How does a small protein grip a surface where greasy side chains lie among long, flexible, positively charged ones? Covering hydrocarbon is usually favorable, but taking water away from a charge has a cost. That is the problem posed by this site, built of strands and loops, on the tRNA-binding domain of methionine--tRNA ligase from Paracidovorax citrulli.

The target sequence: DFAKIDLRIALIVNCEPVEGSTKLLRLTLDVGEGRHRNVFSGIASAYRPEELVGKLTVMVANLAPRKMKFGVSEGMVLAASHGDEKAHPGIHVLNPWPGATPGMRVR

The starting design, a 78-residue minibinder: GPPETLEELLRESLARMDRSDPDEQFLIYDRFQFEALRYGLFTEEQERRFRAVPAEGEFDAEAFKRAMRELLEELERQ

The predicted pose of the binder on its target:
Amino acid sequence: DFAKIDLRIALIVNCEPVEGSTKLLRLTLDVGEGRHRNVFSGIASAYRPEELVGKLTVMVANLAPRKMKFGVSEGMVLAASHGDEKAHPGIHVLNPWPGATPGMRVR
Amino acid sequence: GPPETLEELLRESLARMDRSDPDEQFLIYDRFQFEALRYGLFTEEQERRFRAVPAEGEFDAEAFKRAMRELLEELERQ
């Protein structure tokens, strides 16, 4: 039931590698709420931080915060991939068509 | 295919977490919660239960796994 998931357009205002992790990037996201969110995403194998900064993407905005060794994660960035990463590698974040702005709800 | 039941999702997720490093365990846990919400597998009570786990302190993949195992055991008793 899609209605239970709160999907929002987010601007990636900053992105950093996570020291000690080969899988995670630390994203600073603007979701149109007057503050930024910190989100850890498992996309380091597919993206360098500079490719992402300044881009819009789609995130899940209604997960409970998760406290991690590296900080608190306040969302989840959506990515497309095949179901079998060994046979078909590739992780692709989603970018909206031009004209979207941070905070827009995906319906 | 998508999971048909919460029990199925829990079993698959826990099995993957048990053979994964801590970073991967976090990602599996995030995916588990997203899938359970996406497919409407949680009752309201179950959803509240998992929201409480991250609030209990430091990061601990074992705490996440413990909450998932406890729920699986409850479901298996039904």
């Amino acid at each position: 039931d899609f209605a239970k998931i709160d999907l929002r357009i987010a601007l990636i205002v900053n992105c950093e590698p996570v020291e000690g992790s080969t899988k995670l990037l630390r994203l600073t996201l603007d979701v149109g709420e007057g503050r930024h969110r910190n989100v850890f995403s498992g996309i380091a194998s597919a993206y360098r931080p500079e490719e992402l900064v300044g881009k819009l993407t789609v995130m899940v905005a209604n997960l409970a915060p998760r406290k991690m060794k590296f900080g608190v994660s306040e969302g989840m960035v959506l990515a497309a991939s095949h179901g079998d990463e060994k046979a078909h590698p590739g992780i692709h974040v989603l970018n909206p068509w031009p004209g979207a702005t941070p905070g827009m709800r995906v319906r | 295919g998508p999971p048909e039941t919460l029990e199925e999702l829990l079993r698959e997720s826990l099995a993957r977490m048990d053979r994964s490093d801590p970073d991967e365990q976090f990602l599996i846990y995030d995916r588990f919660q997203f899938e359970a919400l996406r497919y409407g597998l949680f009752t309201e009570e179950q959803e509240r239960r998992f929201r409480a786990v991250p609030a209990e302190g430091e990061f601990d993949a074992e705490a996440f796994k413990r909450a998932m195992r406890e729920l699986l055991e409850e479901l298996e008793r039904q």

Every structure and binding outcome here is computed rather than measured. Each step makes one or more mutations in the best binder so far, called the reference, and compares the result with it.

## Step 1: F34->M

On binder helix 2, F34 rests against the target's I5, V60, M76 and L78. Does F34->M bind better or worse than the starting design?

Prediction: Worse; binding drops. Of those partners, methionine keeps only M76. A thin, flexible chain probably covers this hydrophobic patch less well than a broad ring.

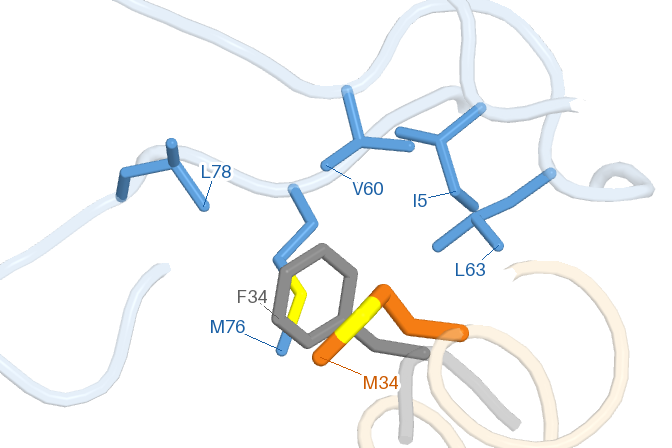
F34->M beside target I5, V60, L63, M76 and L78, with the old side chain gray, the new one orange and target residues blue. Throughout, dashed lines are the polar contacts of just the one model drawn; some don't hold up in repeat predictions, and the text doesn't count them.

## Step 2: F26->W

F26, on the same helix, touches target F40, R66, M68 and S73. With F26->W, would the binder hold on more firmly?

Prediction: No, less firmly. Tryptophan keeps target R66 and M68 but loses F40 and S73, suggesting that the larger ring cannot settle into the same space.

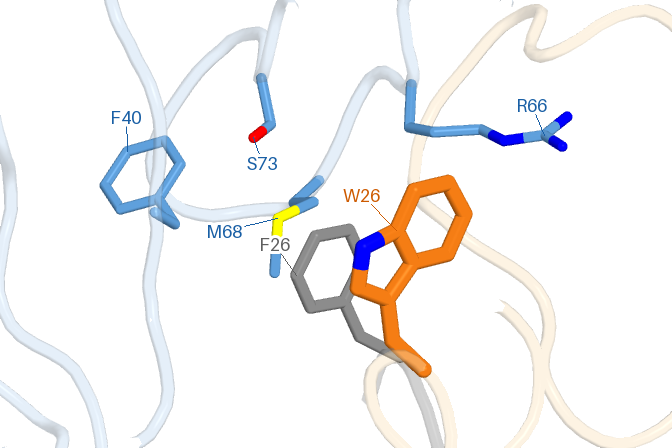
F26->W with target F40, R66, M68 and S73.

## Step 3: E24->D

E24, early in binder helix 2, forms a salt bridge with target K23. Does E24->D strengthen binding?

Prediction: No, binding stays about the same, and the reference keeps E24. Aspartate still pairs with target K23, whose flexibility probably accommodates the shorter acid.

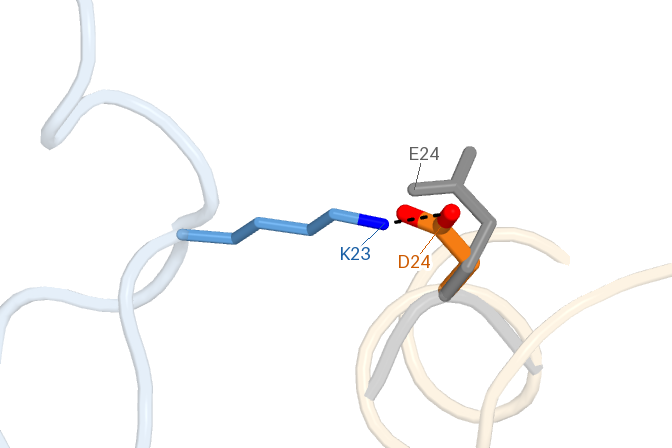
E24->D with target K23.

## Step 4: Q33->E

Q33 on binder helix 2 only grazes target L63 and R66. Is Q33->E better or worse than the reference?

Prediction: Better; binding improves, and this becomes the reference. E33 forms a salt bridge with target R66, while binder D23 shifts from target S21 and L24 to K69 and F70. Glutamate is nearly the shape of glutamine, so its charge is the likely source of the gain.

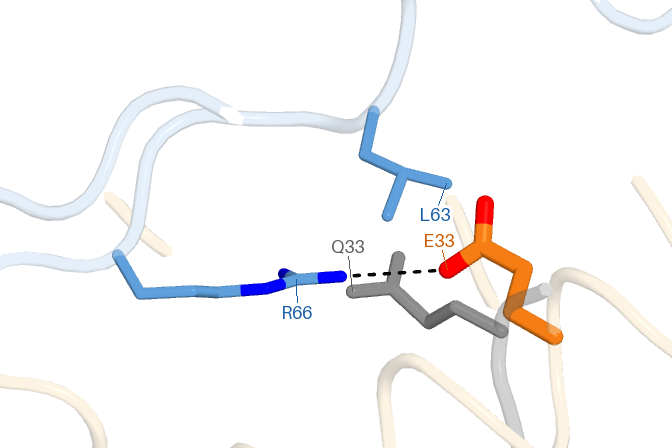
Q33->E with target L63 and R66.

## Step 5: P3->E, R38->L, E62->K

Binder R38, on helix 2, leans on target I5. The binder's P3, in a loop, and E62, on helix 4, make no lasting target contact. Would P3->E, R38->L and E62->K together give a firmer hold?

Prediction: No, a looser one. L38 still touches target I5 and the other new residues remain uninvolved, but binder F26 loses target F40 and M68. We cannot assign the loss to any one mutation.

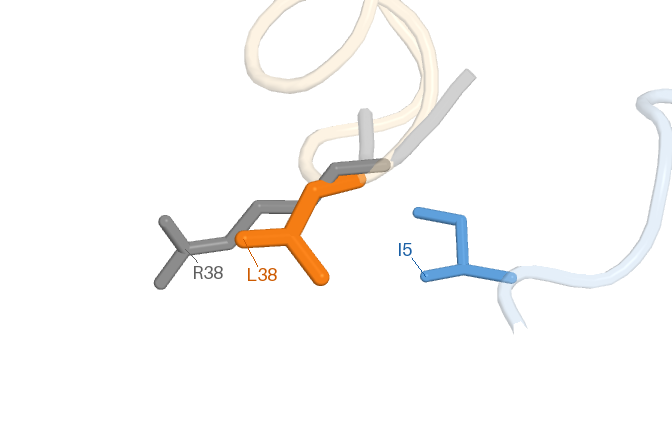
R38->L with target I5.

## Step 6: F59->N

F59, in a binder loop, lies against target R66 and M68, and its backbone hydrogen-bonds to that of K67. Does F59->N strengthen binding?

Prediction: No, binding gets weaker. Asparagine gives up those contacts and merely brushes target K69. The ring probably helps hold the loop where the backbones can pair.

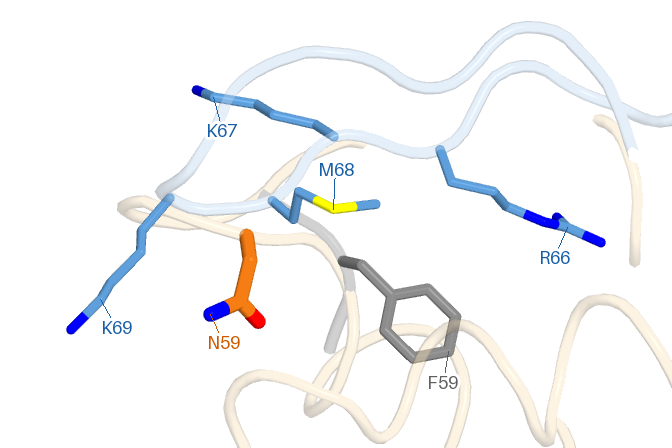
F59->N with target R66, K67, M68 and K69.

## Step 7: D23->E

D23 on binder helix 2 forms a salt bridge with target K69 and touches F70. Does D23->E bind better or worse?

Prediction: Worse; binding drops. E23 keeps target F70, meets L24 and hydrogen-bonds to S21, but loses the bridge to K69. The extra methylene may place the charge less favorably.

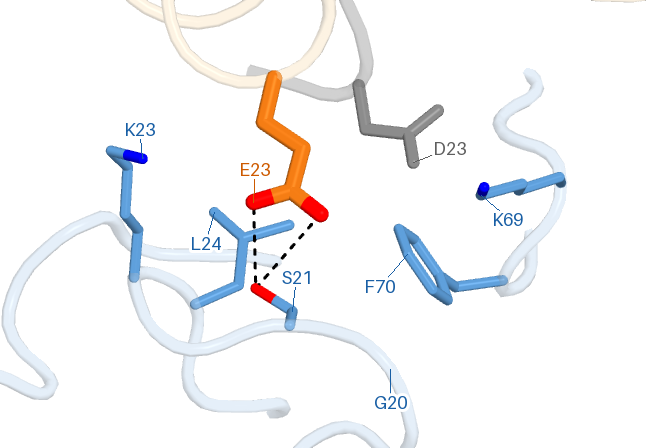
D23->E with target S21, L24, K69, F70 and their neighbors.

## Step 8: F59->P

Binder F59 has its ring on target R66 and M68 and its backbone paired with K67. Would F59->P hold the target more firmly?

Prediction: No, less firmly. Proline only skims target K67 and M68. It has neither an aromatic ring nor a backbone NH, and either absence could loosen the loop.

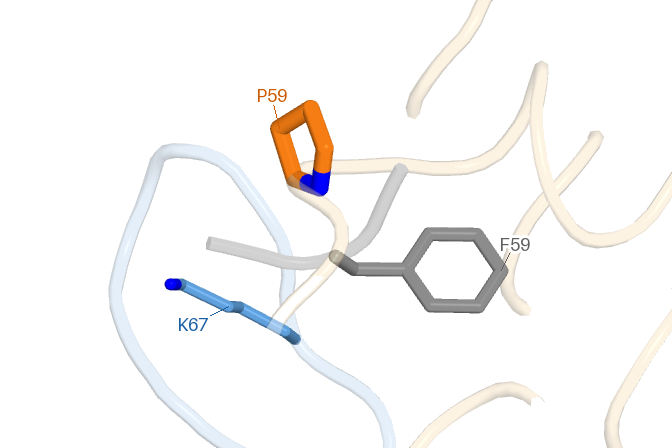
F59->P near target K67, with the old binder laid onto the new pose.

## Step 9: Y29->F, D30->E, A61->G

On binder helix 2, Y29 touches target R66, while D30 forms a salt bridge with that arginine and contacts target L63. A61, on binder helix 4, has no stable target contact. Do Y29->F, D30->E and A61->G strengthen binding?

Prediction: Yes, binding strengthens, and all three mutations enter the reference. F29 hardly reaches target R66, and E30 leaves it to lie against M76. Binder D23 returns to target S21 and L24, and binder L27 meets target G42. The helix may be better seated overall, but no mutation can take individual credit.

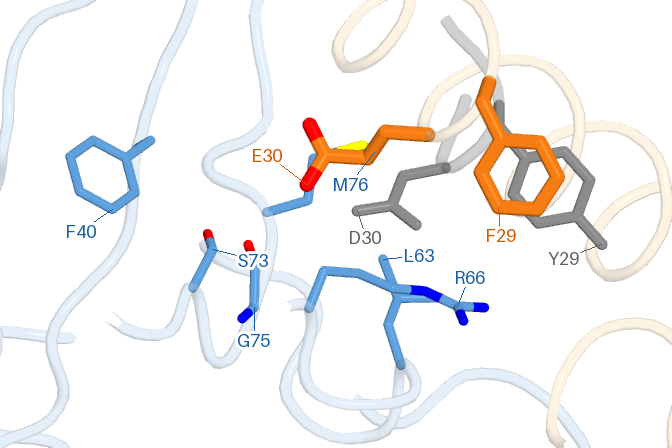
D30->E and Y29->F with target F40, L63, R66, S73, G75 and M76.

## Step 10: E33->A

Binder E33 forms a salt bridge with target R66. Is E33->A better or worse than the reference?

Prediction: Far worse; binding drops sharply. Alanine makes no persistent contact, and the bridge from binder E24 to target K23 also disappears. The likely cost is leaving target R66 without its acidic partner.

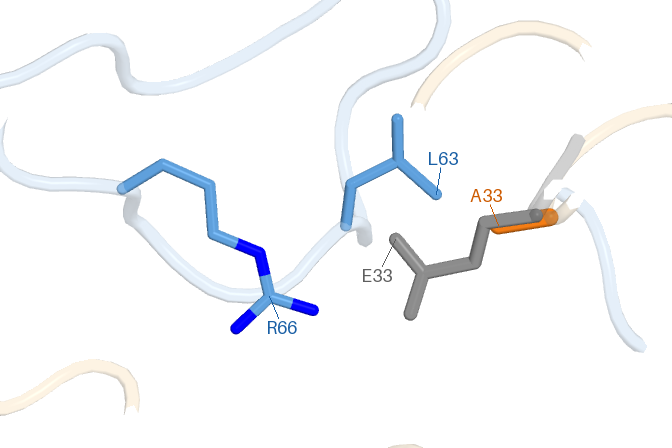
E33->A with target L63 and R66.

## Step 11: F34->I

Binder F34 still covers target I5, V60, M76 and L78. Would F34->I give a firmer hold?

Prediction: No, a looser one. Isoleucine keeps target V60 and M76 and adds L63, but loses I5 and L78. As with methionine, being hydrophobic seems insufficient without the ring's breadth.

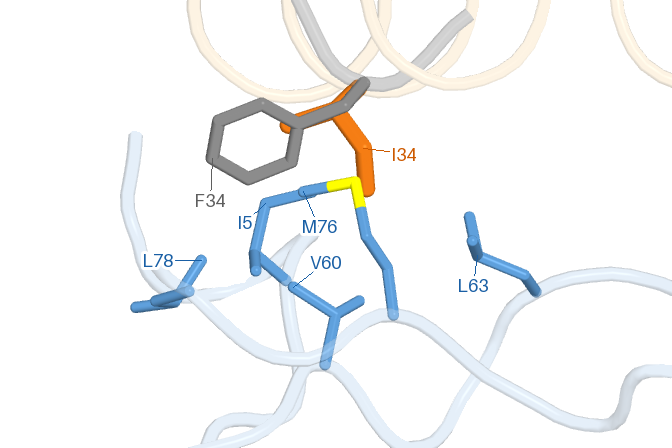
F34->I with target I5, V60, L63, M76 and L78.

## Step 12: D23->R, E30->K, F59->V

Binder D23 hydrogen-bonds to target S21 and touches L24. Binder E30 meets target M76, and binder F59 engages target K67 and M68. Do D23->R, E30->K and F59->V strengthen binding?

Prediction: No, binding gets much weaker. The binder cannot be placed reliably, so there are no new contacts to read. Turning acids into bases near a lysine-rich surface plausibly causes repulsion, though the lost ring may also contribute.

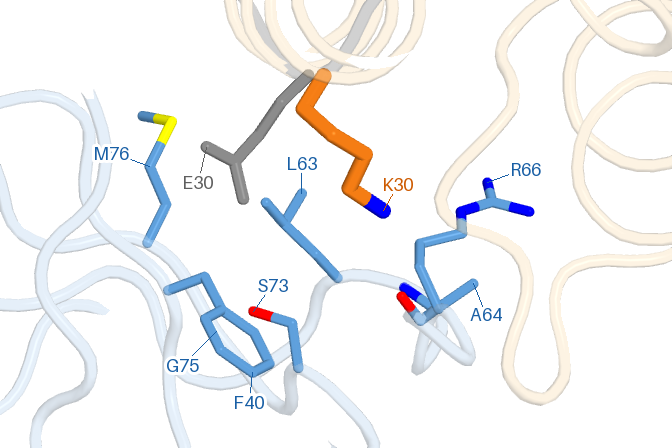
E30->K, with the variant laid onto the earlier design's pose, among target residues including F40, L63, R66 and M76.

## Step 13: F26->M, E30->V, P54->Y

Binder F26 contacts target R66 and M68, binder E30 contacts target M76, and the binder's loop residue P54 grazes target R66. Does a variant with F26->M, E30->V and P54->Y bind better or worse?

Prediction: Far worse; binding falls steeply. No trustworthy arrangement of the complex emerges, so contacts cannot explain the result. Losing a ring, putting a beta-branched residue in a helix and enlarging a loop residue are all possible causes.

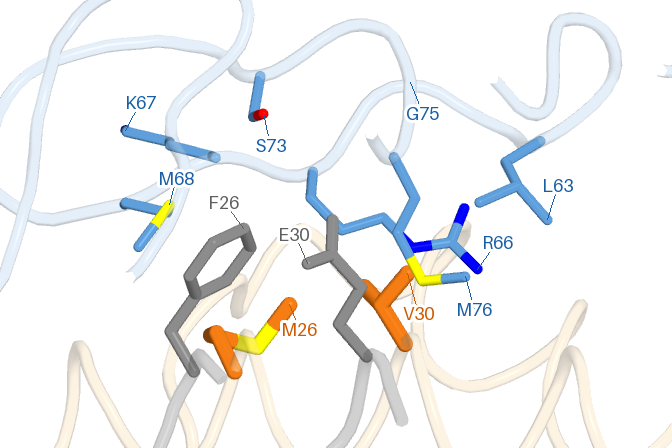
E30->V and F26->M among target residues including L63, R66, M68 and M76.

## Step 14: D23->S, E30->Y, P54->D

The binder's D23 sits at target S21 and L24, its E30 at target M76, and its P54 at the edge of target R66. Would D23->S, E30->Y and P54->D tighten the hold?

Prediction: No, the hold is much less firm. Yet S23 keeps target L24, D54 forms a salt bridge with target R66, and Y30 touches target L63, R66, G75 and M76 while hydrogen-bonding to the backbone of A64 and S73. Elsewhere, binder D21, F50 and R51 lose their polar links to target K23, R66 and N62, respectively. New local contacts may come at the expense of the wider fit.

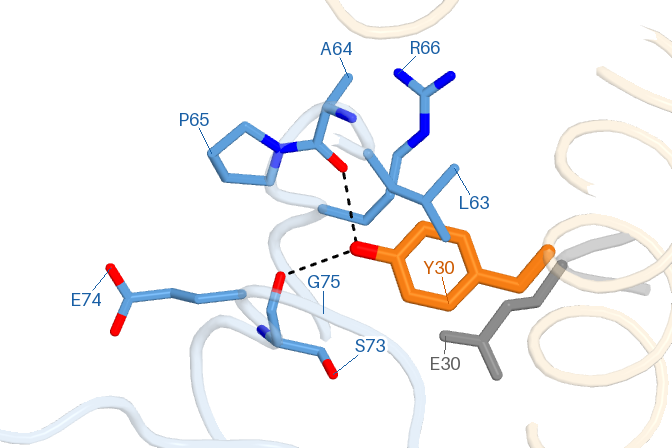
E30->Y among target residues including L63, A64, R66, S73 and G75.

## Step 15: L71->A

L71, on binder helix 4, has no sustained contact with the target. Does L71->A strengthen binding?

Prediction: Yes, it strengthens binding, and the variant becomes the reference. A71 also stays off the target. However, binder F26 regains target S73, binder E33 hydrogen-bonds to the backbone of target A64, and the backbone of binder A52 bonds to target R66. A smaller side chain may let the helices settle differently, though the contacts do not show how.

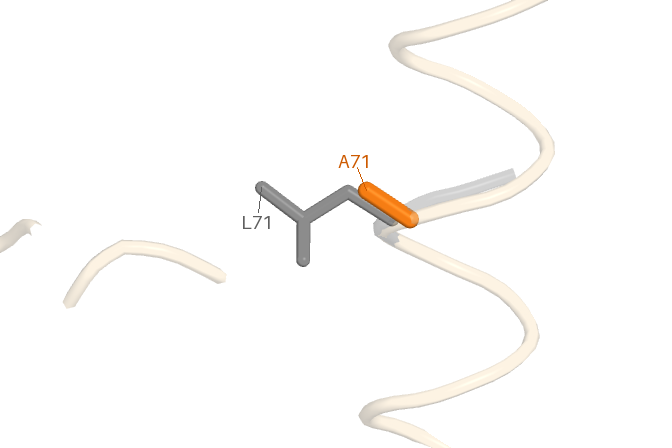
L71->A, with no target residue close enough to be drawn.

## Step 16: F59->P

In this reference, binder F59 lies on target R66 and M68 and pairs backbones with K67. Is F59->P better or worse here?

Prediction: Worse; binding drops. This time proline touches target K67 and M68 and makes a backbone hydrogen bond with K69, but binder E33 and A52 lose their newly gained hydrogen bonds. The loop apparently accommodates proline at a cost to nearby contacts.

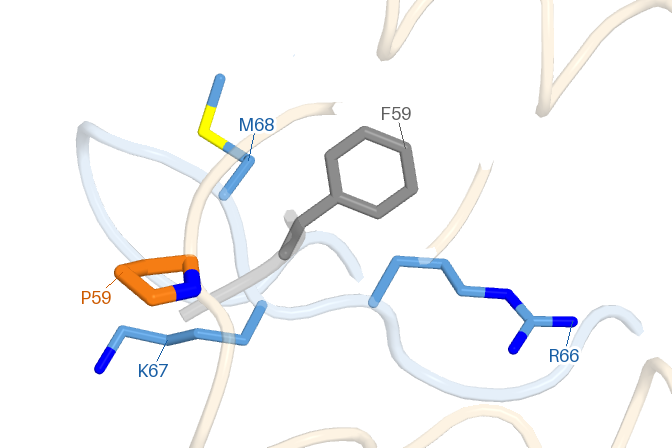
F59->P with target R66, K67 and M68.

## Step 17: E24->Q, R38->I, E58->V

Binder E24 forms a salt bridge with target K23, binder R38 just reaches target I5, and the binder's loop residue E58 touches target M68. Would E24->Q, R38->I and E58->V hold the target more firmly?

Prediction: No, far less firmly. Q24 touches target K23 without the salt bridge, I38 meets target F2, and V58 contacts target M68 and K69. Binder E33 and A52 again lose hydrogen bonds. Removing acids near lysines is a plausible cause, but these mutations are not tested separately.

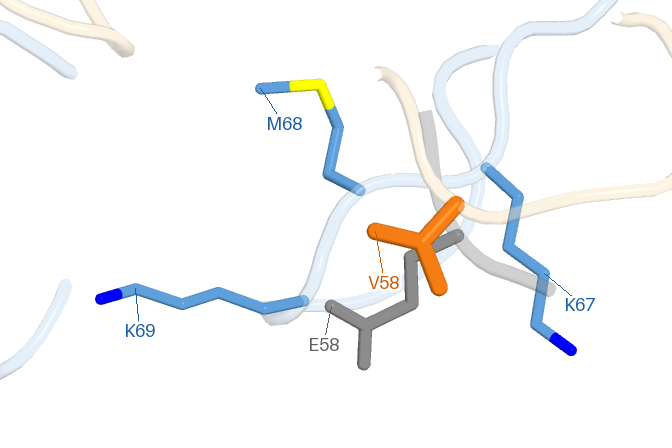
E58->V with target K67, M68 and K69.

## Step 18: E33->Q

Binder E33 now touches target L63, hydrogen-bonds to the backbone of A64 and forms a salt bridge with R66. Does E33->Q strengthen binding?

Prediction: No, binding gets much weaker. Glutamine keeps target L63 and hydrogen-bonds to R66, but the salt bridge and the bond to A64 are gone. Together with steps 4 and 10, this points to the negative charge as what matters here.

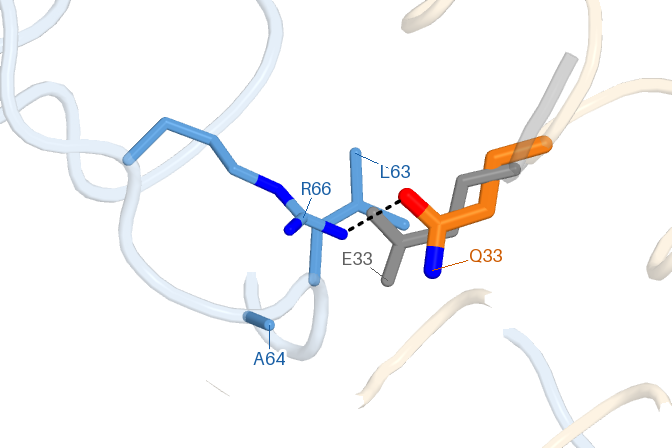
E33->Q with target L63, A64 and R66.

## Step 19: F59->V

Binder F59 spans target R66 and M68, its backbone bonded to K67. Does F59->V alone bind better or worse than the reference?

Prediction: Worse; binding drops. Valine keeps no stable contact with the target. Like asparagine and proline, it probably lacks the reach and flat surface that suit the long side chains of arginine and methionine.

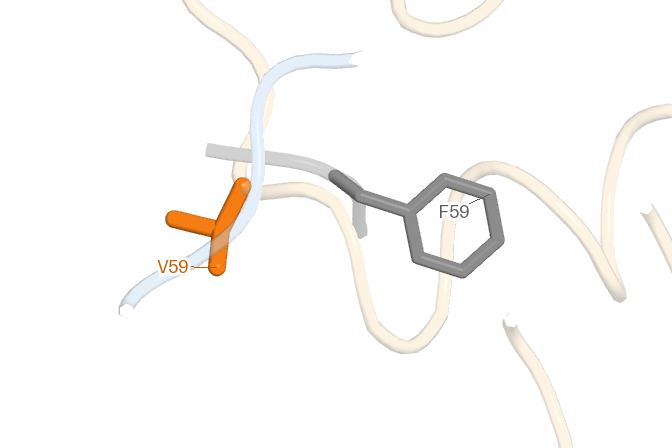
F59->V, with the old binder laid onto the new pose and no target residue close enough to be drawn.

## The resulting design

The best design is the reference from step 15, which carries Y29->F, D30->E, Q33->E, A61->G and L71->A. It is predicted to bind far better than the starting design, with a confidently modelled interface.

Its sequence: GPPETLEELLRESLARMDRSDPDEQFLIFERFEFEALRYGLFTEEQERRFRAVPAEGEFDGEAFKRAMREALEELERQ

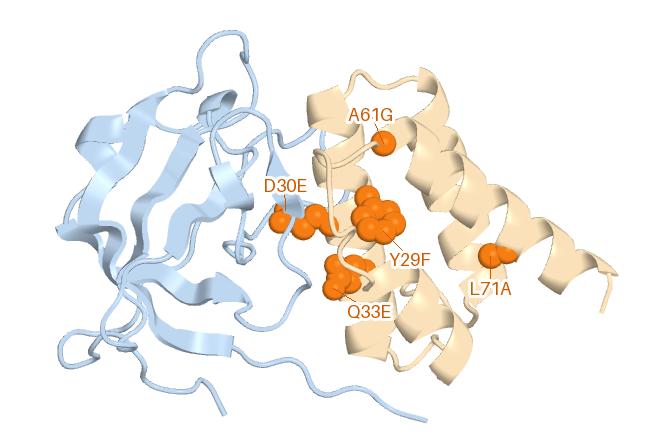
The whole final complex, with the target pale blue, the binder pale orange and side chains that differ from the start as orange spheres.

## What does this target want?

The predictions favor a binder organized around target R66. The clearest preference is for glutamate at binder position 33, pairing with that arginine while the backbones of binder F50 and A52 hydrogen-bond to it.

They also favor phenylalanine at binder positions 34, 26 and 59. F34 covers the target's hydrophobic patch of I5, V60, M76 and L78, while F26 and F59 lie against target R66 and M68. Binder acids D21, D23 and E24 face the target loop that carries S21 and K23. Either acid serves at position 24, whereas aspartate is preferred to glutamate at 23. Away from the interface, alanine is favored over leucine at binder position 71. The binder's F29, E30 and G61 are supported only as a group.

What should we avoid? The predictions argue against a neutral residue at binder position 33, tryptophan at 26, and giving up the aromatic ring at 34 or 59. Combinations that strip acids from the interface also fare badly, even when they add new contacts.